Target, the cAMP-binding domain of a CRP-type protein from Bacteroidota: MSAFRNFIESYVRLPDEEWKVIADVLTPVEYKRNEIILQAGEVCRFFGFLEKGLLRYFVEHDGSEVTKFFTVAPYCFTSAYSFRNQVPATESIQALEHSVVYTISLKNADLLLELKHWAVFTRKFTQEVQYQTEQLMMEAKTTPATERYKLLMENYPGIIQRIPLKHLSGFLGIAPQSLSRIRKNYIRDLRK

Starting binder, a nanobody (VHH): QVKLEESGGGSVQAGGSLRLSCAASGHTSSFRYAGWFRQVPGKEREGVARIRIGDGSTWYADSVRDRFTISQDNAKNTVYLQMNSLKLEDTAIYYCTLSPSGNRGVIGLGTVWGQGTQVTVSS

Here is the predicted structure of the unmutated complex.
């Protein structure tokens, strides 16, 4: 729970009185490895904070799962269009390992928007998510999978190894066998 | 390719001051944040200070608030960390970063790290 306050304060200094209101509306939830947090077709009724764990967002396309991206704690998460408009989600969210989450209902999220610093936080966080999504899309279009894998290993040491090969290969847009070769070559090149 | 070169680390007595510098070279226009992390051996890296390059807004960890100041000189592609009133617990390896985001929660975005500079505070 203190991890959530620290996350908010990375965007805006938060008065104690606002934190008390925020903390009172948090609902703790735990998910097991591989548990679906939100199934496509369901309405997303939460804004979540991931205190511990690793998630993926994915869609089904032509009978196959396509991984959109991964989120690692600490970070906020939701299916934004579904949550804000209360319509069925077009994507699923899945815990890839044991995950500890705090959720906020739509009603309480709307009430929290009356808090000055919470409102600043949500605006800044949403703007950053939009920018991150745009940059991730450009990387996927402009950077070869071998180079993308190298960058992931350099920037997320220990975390990339926690992601199942099939989901990581789907994220990189390559076959699992191709990713296996890239990983073997990366390890070999490190020893040189 | 972007490279970060840190300087200004060293030894200082408690209550003293140090100024860390981080010079960036290469194409940096895709980065929106510069920052400093620190790591005590055996512990995870922790964020110390961050500055948003566009508007200069800053963030500080509670443990350093009012003692440390992050600043930037965009003409020199350089970020500074002024560390005042240093304490024994500030002893760590300090890493400079450039990042497209203020956090690391979405996997796939590239953060560039410096090689680190040792800061040692003695009584």
């Amino acid at each position: 729970m203190s991890a959530f306050r620290n996350f908010i304060e990375s965007y805006v200094r938060l008065p104690d009185e606002e934190w008390k209101v925020i903390a009172d509306v948090l609902t703790p939830v735990e998910y097991k490895r591989n548990e679906i947090i939100l199934q496509a077709g369901e309405v997303c009724r939460f804004f979540g904070f991931l205190e511990k764990g690793l998630l993926r967002y994915f869609v089904e396309h032509d009978g196959s799962e396509v991984t959109k991206f991964f989120t690692v704690a600490p970070y906020c998460f939701t299916s934004a269009y579904s949550f804000r408009n209360q319509v069925p989600a077009t994507e699923s969210i899945q815990a890839l390992e044991h995950s500890v989450v705090y959720t906020i209902s739509l009603k309480n999220a709307d009430l929290l928007l009356e808090l000055k610093h919470w409102a600043v936080f949500t605006r800044k966080f949403t703007q950053e998510v939009q920018y991150q999504t745009e940059q991730l899309m450009m990387e996927a279009k402009t950077t070869p999978a071998t180079e993308r894998y190298k960058l992931l290993m350099e920037n997320y040491p220990g975390i990339i190894q926690r992601i199942p090969l099939k989901h990581l290969s789907g994220f990189l847009g390559i076959a699992p066998q191709s990713l296996s070769r890239i990983r073997k070559n990366y390890i070999r090149d490190l020893r040189k | 390719q972007v490279k970060l070169e840190e300087s200004g680390g060293g030894s200082v007595q408690a209550g003293g001051s140090l100024r860390l510098s981080c010079a960036a070279s290469g194409h940096t226009s895709s980065f929106r944040y510069a920052g400093w992390f620190r790591q005590v051996p055996g512990k995870e890296r922790e964020g110390v200070a961050r500055i948003r390059i566009g508007d200069g807004s800053t963030w500080y960890a509670d443990s350093v608030r009012d003692r440390f100041t992050i600043s930037q000189d965009n003409a020199k592609n350089t970020v500074y960390l002024q560390m005042n009133s240093l304490k024994l617990e500030d002893t760590a390896i300090y890493y400079c970063t450039l990042s497209p985001s203020g956090n690391r929660g979405v996997i796939g975005l590239g953060t560039v790290w410096g090689q680190g500079t040792q800061v040692t505070v003695s009584s």

The site comprised helical stretches of the target around Ser10 and Tyr11, from Glu128 to Leu136 and near Asn155, together with strand residues from Phe70 to Tyr75. The binder's CDR3 made most of the contacts, with CDR1 beside target Glu128 and Tyr131 and CDR2 beside target Glu9 and Ser10. Residues are numbered sequentially along each chain, not by an antibody scheme, and all mutations were in the binder. All structures and binding effects here were computed and would need to be confirmed by experiment.

## Round 1: Gly105Ala

Gly105, in CDR3, formed a backbone-to-backbone hydrogen bond with target Val72. Predicted affinity after Gly105Ala stood below that of the starting design. The variant could not be placed on the target with confidence, so its contacts offered no explanation. A methyl group may have been hard to accommodate so close to the target strand in this version of the loop.

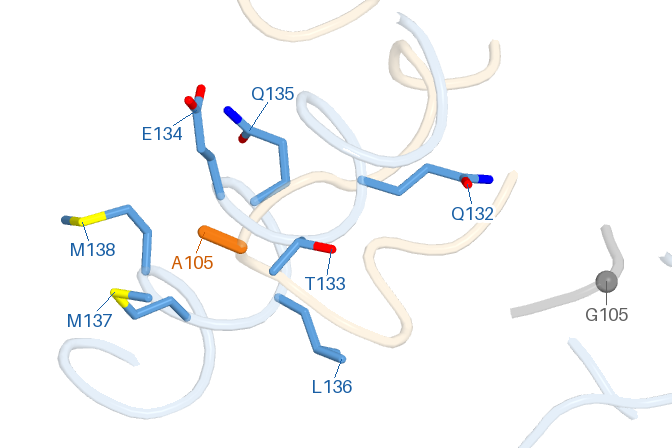
Gly105Ala laid onto the earlier design's pose near target Gln132 to Met138, with the old side chain gray, the new one orange and target residues blue. Dashes in these pictures mark polar contacts in a single prediction; the text follows the consensus of the predictions, so the two can differ.

## Round 2: Ser30Ala + Arg104Ser

The backbone of Ser30, in CDR1, hydrogen-bonded to target Tyr131. Arg104, in CDR3, bonded to the backbone of target Asn155 and lay against Tyr156. For Ser30Ala + Arg104Ser, the prediction was weakened binding. No reliable pose emerged. Serine probably lacked the reach of arginine, but the two mutations could not be assessed separately.

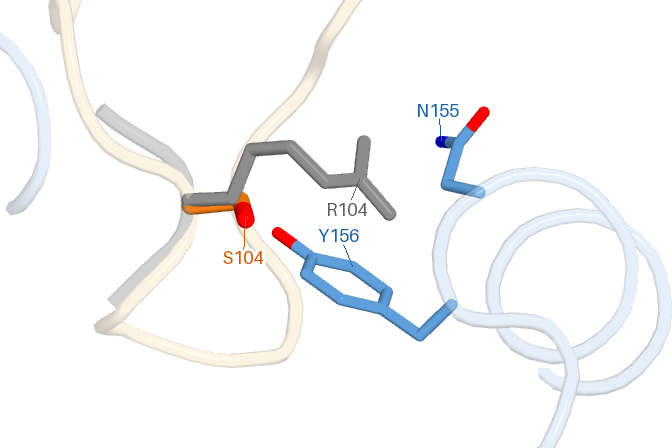
Arg104Ser with target Asn155 and Tyr156.

## Round 3: Thr111Ile

Thr111, in CDR3, made a backbone hydrogen bond to target Asn155. As a result of Thr111Ile, predicted affinity was gained, and the mutation was carried forward. Ile111 kept the bond and also rested against target Asn155 and Tyr156, while binder Arg104 lost its packing with that tyrosine. The larger, nonpolar side chain probably covered this partly aromatic surface better.

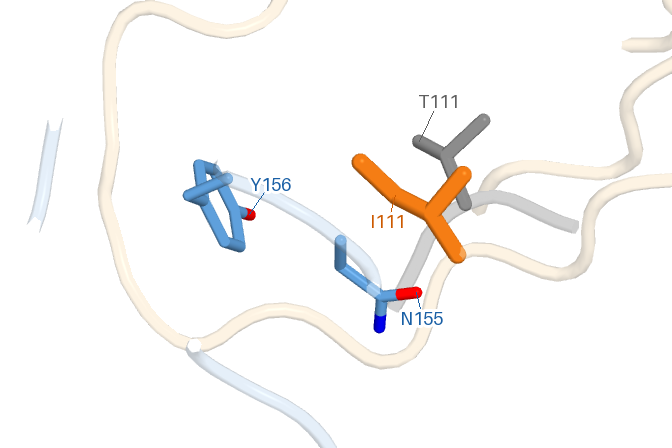
Thr111Ile with target Asn155 and Tyr156.

## Round 4: Ser30Arg + Asn103His

Ser30 still bonded through its backbone to target Tyr131, and Asn103, in CDR3, touched target Phe7 and Tyr75 and hydrogen-bonded to Tyr11. With Ser30Arg + Asn103His in the binder, predicted affinity rose, and both were retained. Arg30 preserved the backbone bond. His103 kept the asparagine's contacts, adding packing against target Tyr11 and a hydrogen bond to Ser10. A polar ring plausibly suited this aromatic, hydroxyl-bearing patch, although neither mutation could be credited alone.

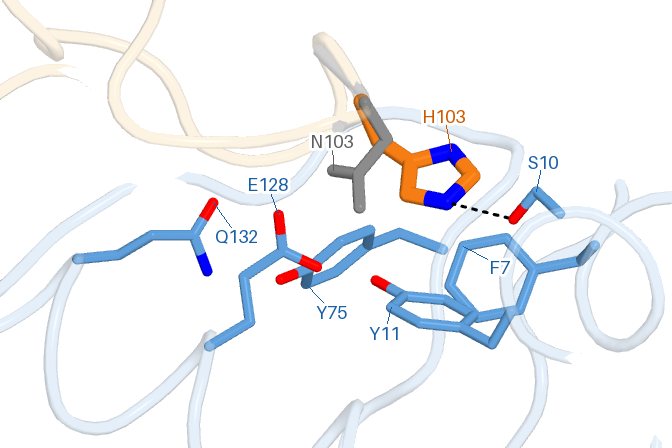
Asn103His with target Phe7, Ser10, Tyr11 and Tyr75.

## Round 5: Gly110Arg

Gly110, in CDR3, only grazed target Glu139. Introduced into this binder, Gly110Arg was an improvement for predicted binding and joined the best design so far. Arg110 lay along target Glu139, formed a salt bridge with it and hydrogen-bonded to Thr143. Reaching a largely unused acidic residue apparently outweighed the loss of a backbone bond between binder Ile107 and target Phe70.

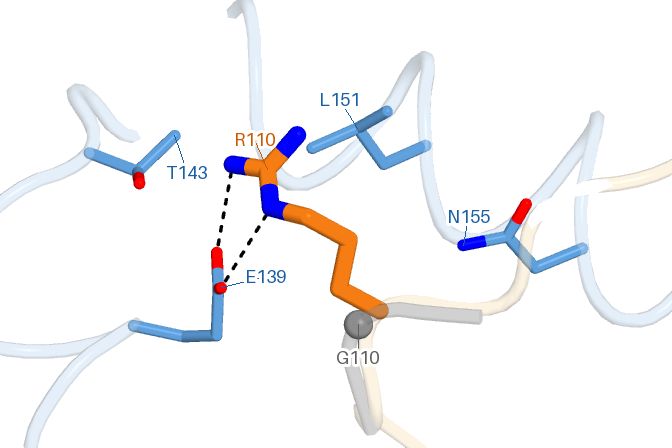
Gly110Arg with target Glu139 and Thr143.

## Round 6: Ser101Gly + Gly105Ala

Ser101, in CDR3, hydrogen-bonded to target Glu128 and Gln132, and Gly105 paired with the backbone of target Val72. Relative to the best design so far, Ser101Gly + Gly105Ala made the modelled interaction neither stronger nor weaker, and the pair was not kept. Gly101 made little contact, whereas Ala105 held the backbone bond and touched target Tyr75. In contrast to round 1, alanine was accommodated, so its effect appeared to depend on the surrounding sequence.

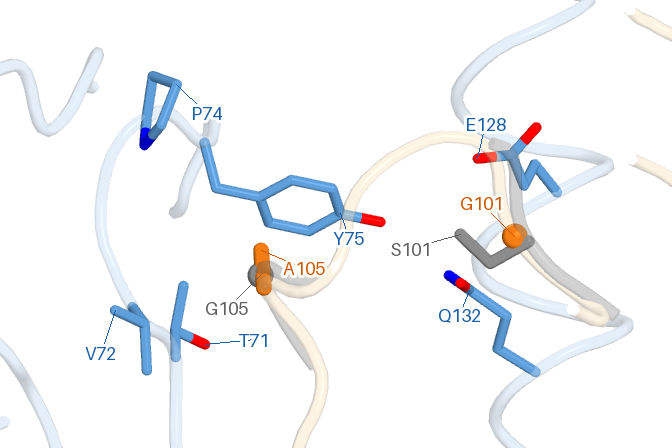
Ser101Gly + Gly105Ala with target Val72, Tyr75, Glu128 and Gln132.

## Round 7: His103Asn + Ile111Thr

His103 sat among target Phe7, Ser10, Tyr11 and Tyr75, and Ile111 lay on target Asn155 and Tyr156. Predicted affinity after His103Asn + Ile111Thr stood about level with that of the best design so far, which was left unchanged. Both positions returned to their sparser earlier contacts, but binder Ile107 regained its backbone bond to target Phe70. That may have compensated, and it cautioned against treating either larger residue as essential.

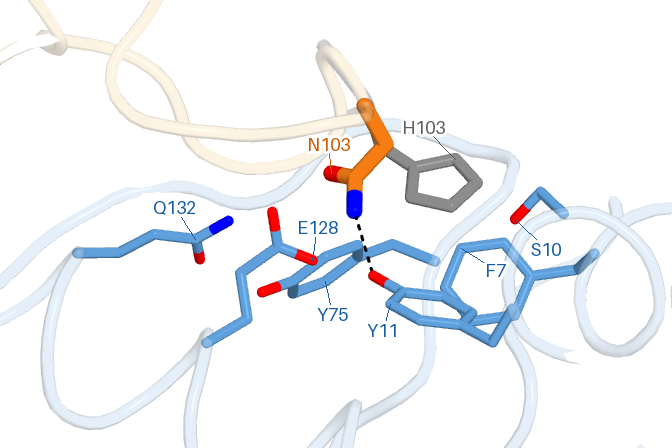
His103Asn with target Phe7, Ser10, Tyr11 and Tyr75.

## Round 8: Tyr33Met + Arg110Lys

Tyr33, in CDR1, both touched and hydrogen-bonded to target Glu128, while Arg110 engaged target Glu139 and Thr143. The computed verdict on Tyr33Met + Arg110Lys was weakened binding. Met33 had no persistent target contact, and Lys110, despite its charge, only skimmed target Glu139 and Asn155. Binder Arg52 gained a salt bridge to target Glu128, evidently not enough to compensate. Either the lost hydroxyl or the lost guanidinium group could have been responsible.

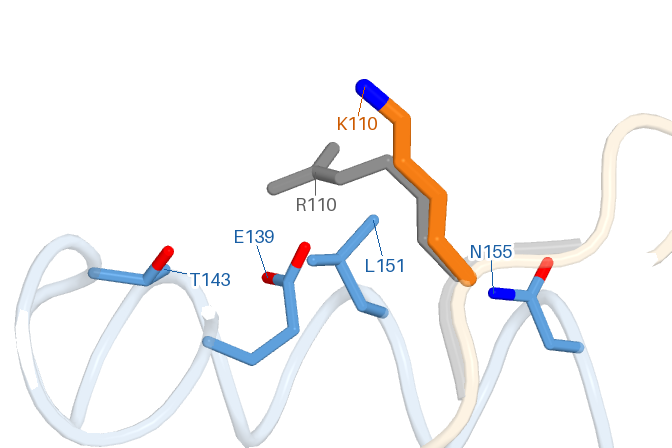
Arg110Lys with target Glu139, Thr143 and Asn155.

## Round 9: Pro100Asn

Pro100, in CDR3, rested on target Tyr131 and Gln135. As a result of Pro100Asn, predicted affinity was lost. Asn100 touched only the tyrosine, and binder Arg30 also lost a hydrogen bond to target Gln135. Proline's rigid, nonpolar ring may have both steadied the loop and suited the aromatic surface better than an amide.

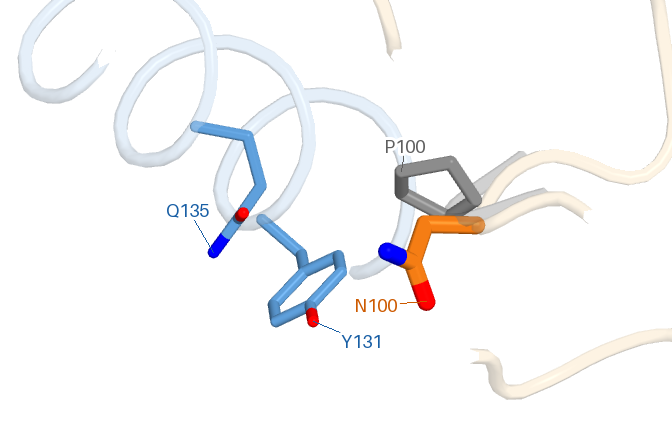
Pro100Asn with target Tyr131 and Gln135.

## Round 10: Gly102Ala

Gly102, in CDR3, made a backbone hydrogen bond to target Glu128. When Gly102Ala was put into the binder, predicted affinity held, and the mutation was not adopted in this round. Ala102 kept the bond and reached target Tyr11, while binder Pro100 lost contact with target Gln135. There seemed to be room for a methyl group, but little net benefit.

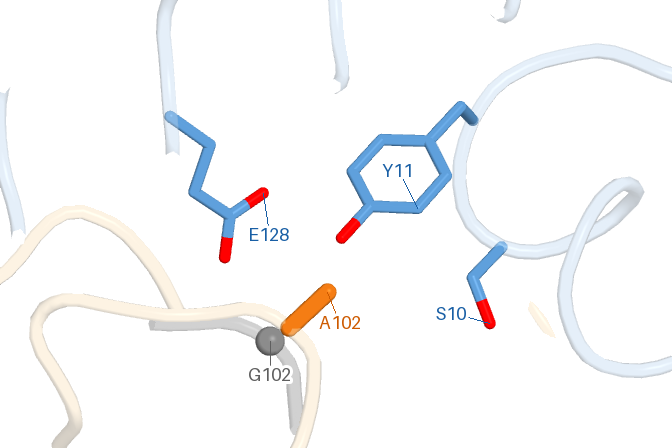
Gly102Ala with target Ser10, Tyr11 and Glu128.

## Round 11: Ser101Gly

Ser101 hydrogen-bonded to target Glu128 and Gln132 and also pressed against the latter. Introduced alone, Ser101Gly was a neutral change for predicted binding and was set aside. Gly101 scarcely met either residue. The serine's bonds probably contributed little, as can happen when water is an equally good partner.

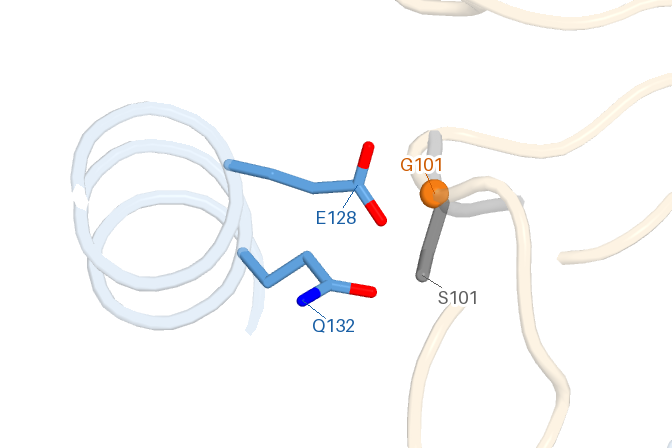
Ser101Gly with target Glu128 and Gln132.

## Round 12: Arg32Gly

Arg32, in CDR1, lay against target Tyr131. Relative to the best design so far, Arg32Gly made the predicted interaction weaker. Gly32 had no lasting contact with the target, and binder Pro100 no longer packed against target Gln135. The long side chain had probably provided useful cover for the tyrosine, and glycine may also have loosened CDR1.

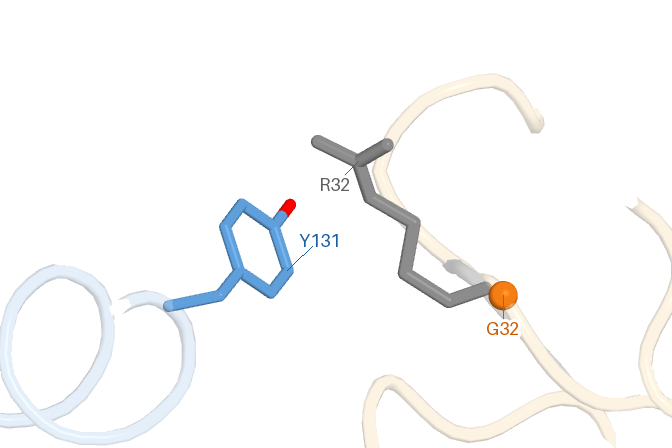
Arg32Gly with target Tyr131.

## Round 13: Ser101Gly + His103Phe

Ser101 bonded to target Glu128 and Gln132, while His103 bonded to target Ser10 and Tyr11 within the aromatic patch. Computed affinity after Ser101Gly + His103Phe stood level with that of the best design so far, and neither was kept. Gly101 again made little contact. Phe103 formed no hydrogen bonds but fitted against target Phe7, Ser10, Pro74 and Tyr75, suggesting that packing could substitute for polar contacts here.

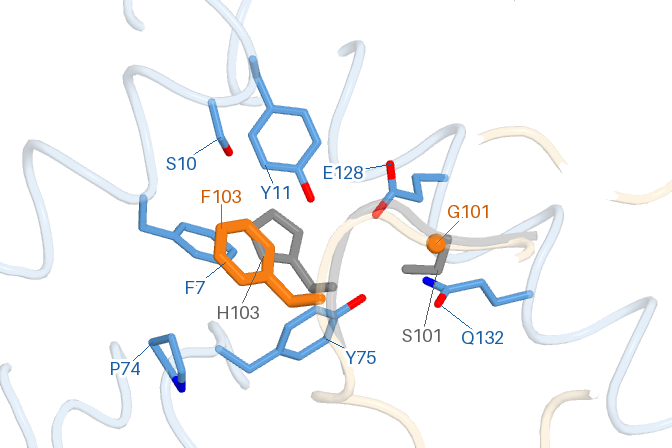
Ser101Gly + His103Phe with target Phe7, Ser10, Tyr11, Pro74, Tyr75, Glu128 and Gln132.

## Round 14: Val106Ile

Val106, in CDR3, touched target Tyr75 and Leu136 and bonded through its backbone to Tyr156. For Val106Ile, binding was predicted to be essentially unchanged, so valine stayed. Ile106 maintained those contacts and extended to target Phe69. This hydrophobic spot apparently had space for an extra carbon without rewarding it.

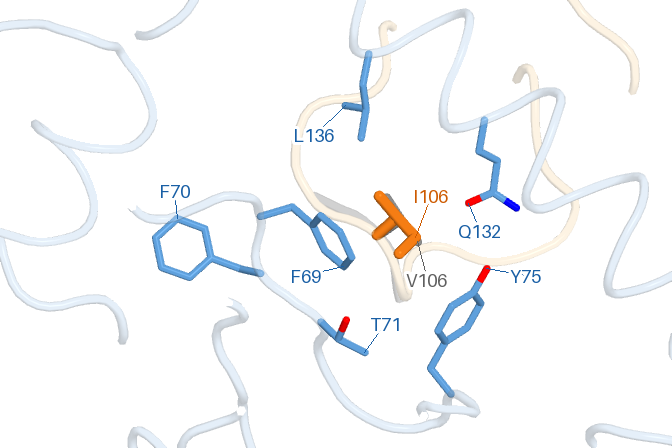
Val106Ile with target Phe69, Tyr75 and Leu136.

## Round 15: Gly102Ala + Arg104Phe

Gly102 made its backbone bond to target Glu128, and Arg104 by now only brushed target Val72, Tyr156, Pro157 and Ile159. As a result of Gly102Ala + Arg104Phe, predicted affinity was gained, and both were carried forward. Ala102 again kept the bond and reached target Tyr11. Binder His103 exchanged its hydrogen bond to that tyrosine for one to the backbone of target Phe7. Because Gly102Ala alone had been neutral, the gain probably required Phe104, by itself or in combination. Its marginal contacts with target Val72 and Tyr156 did not explain why.

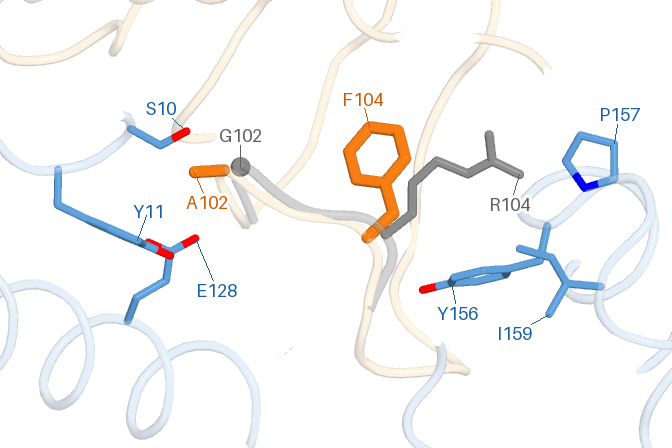
Gly102Ala + Arg104Phe with target Tyr11, Glu128, Tyr156, Pro157 and Ile159.

## Round 16: Ile111Thr

Ile111 lay against target Asn155 and Tyr156. When Ile111Thr alone was put into the binder, predicted affinity fell. Thr111 offered only a backbone hydrogen bond to target Asn155. Together with round 3, this supported a benefit from nonpolar packing here, although round 7 showed that the reversion could be tolerated in another sequence context.

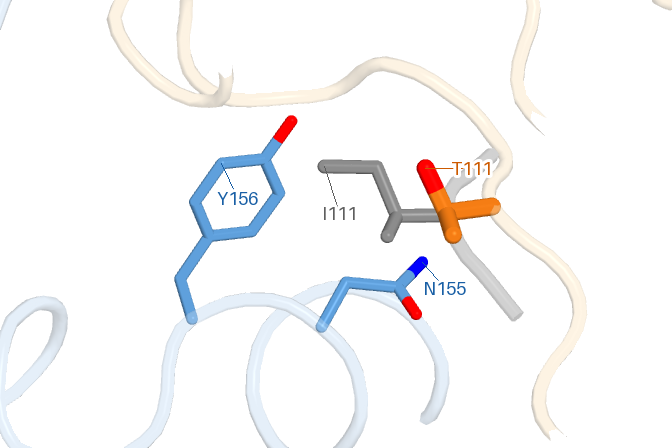
Ile111Thr with target Asn155 and Tyr156.

## Round 17: Gly105Met

Gly105 still paired with the backbone of target Val72. Introduced into this binder, Gly105Met was a large setback for predicted binding. Met105 kept the bond and touched target Val72, Pro74 and Tyr75, but binder His103 lost its bond to target Phe7, and binder Arg50 its bond to target Ser10. The bulky side chain probably displaced its neighbours at a position where even alanine had been tolerated only in one of two settings.

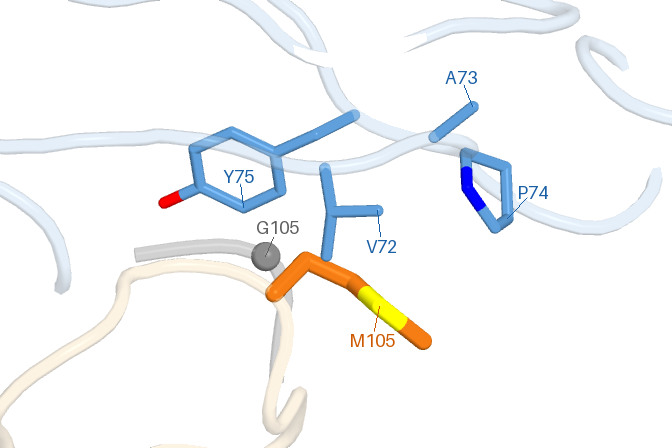
Gly105Met with target Val72, Ala73, Pro74 and Tyr75.

## Resulting design and target preferences

The best design overall came from round 15: QVKLEESGGGSVQAGGSLRLSCAASGHTSRFRYAGWFRQVPGKEREGVARIRIGDGSTWYADSVRDRFTISQDNAKNTVYLQMNSLKLEDTAIYYCTLSPSAHFGVIGLRIVWGQGTQVTVSS

It carried Ser30Arg + Gly102Ala + Asn103His + Arg104Phe + Gly110Arg + Thr111Ile. Its interface was modelled with confidence, and its predicted binding was far better than that of the starting design.

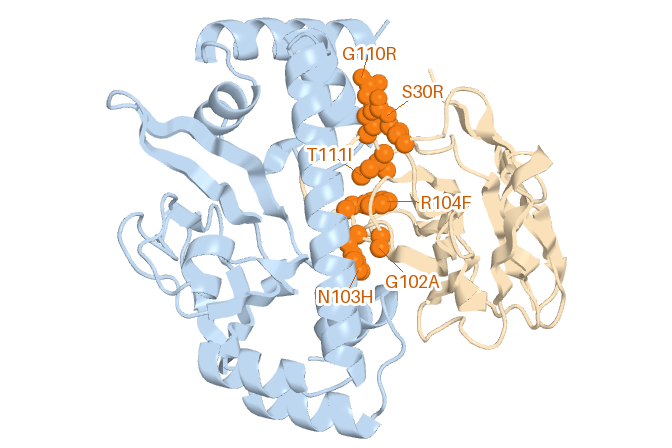
The whole final complex, with the target pale blue, the binder pale orange and side chains that differ from the start as orange spheres.

The predictions favored a CDR3 held close to the target strand, with binder Gly105 and Ile107 bonding to the backbone of target Val72 and Phe70. Binder Val106, Ile107 and Leu109 supplied aliphatic packing in the region of target Phe70, Tyr75, Leu136 and Tyr156, although only position 106 was varied. The clearest single gains came from arginine at binder position 110, opposite target Glu139, and isoleucine at 111, over target Asn155 and Tyr156. Binder Arg32 and Pro100 were both worth retaining against target Tyr131.

The predictions were more permissive at binder position 101, which accepted serine or glycine, and at 103, where histidine, phenylalanine and asparagine all fitted the aromatic patch. Arg30 and the pairing of Ala102 with Phe104 were favored only as parts of double mutations. The changes to avoid were bulk at binder position 105, glycine at 32, asparagine at 100, and the pairs Tyr33Met + Arg110Lys and Ser30Ala + Arg104Ser.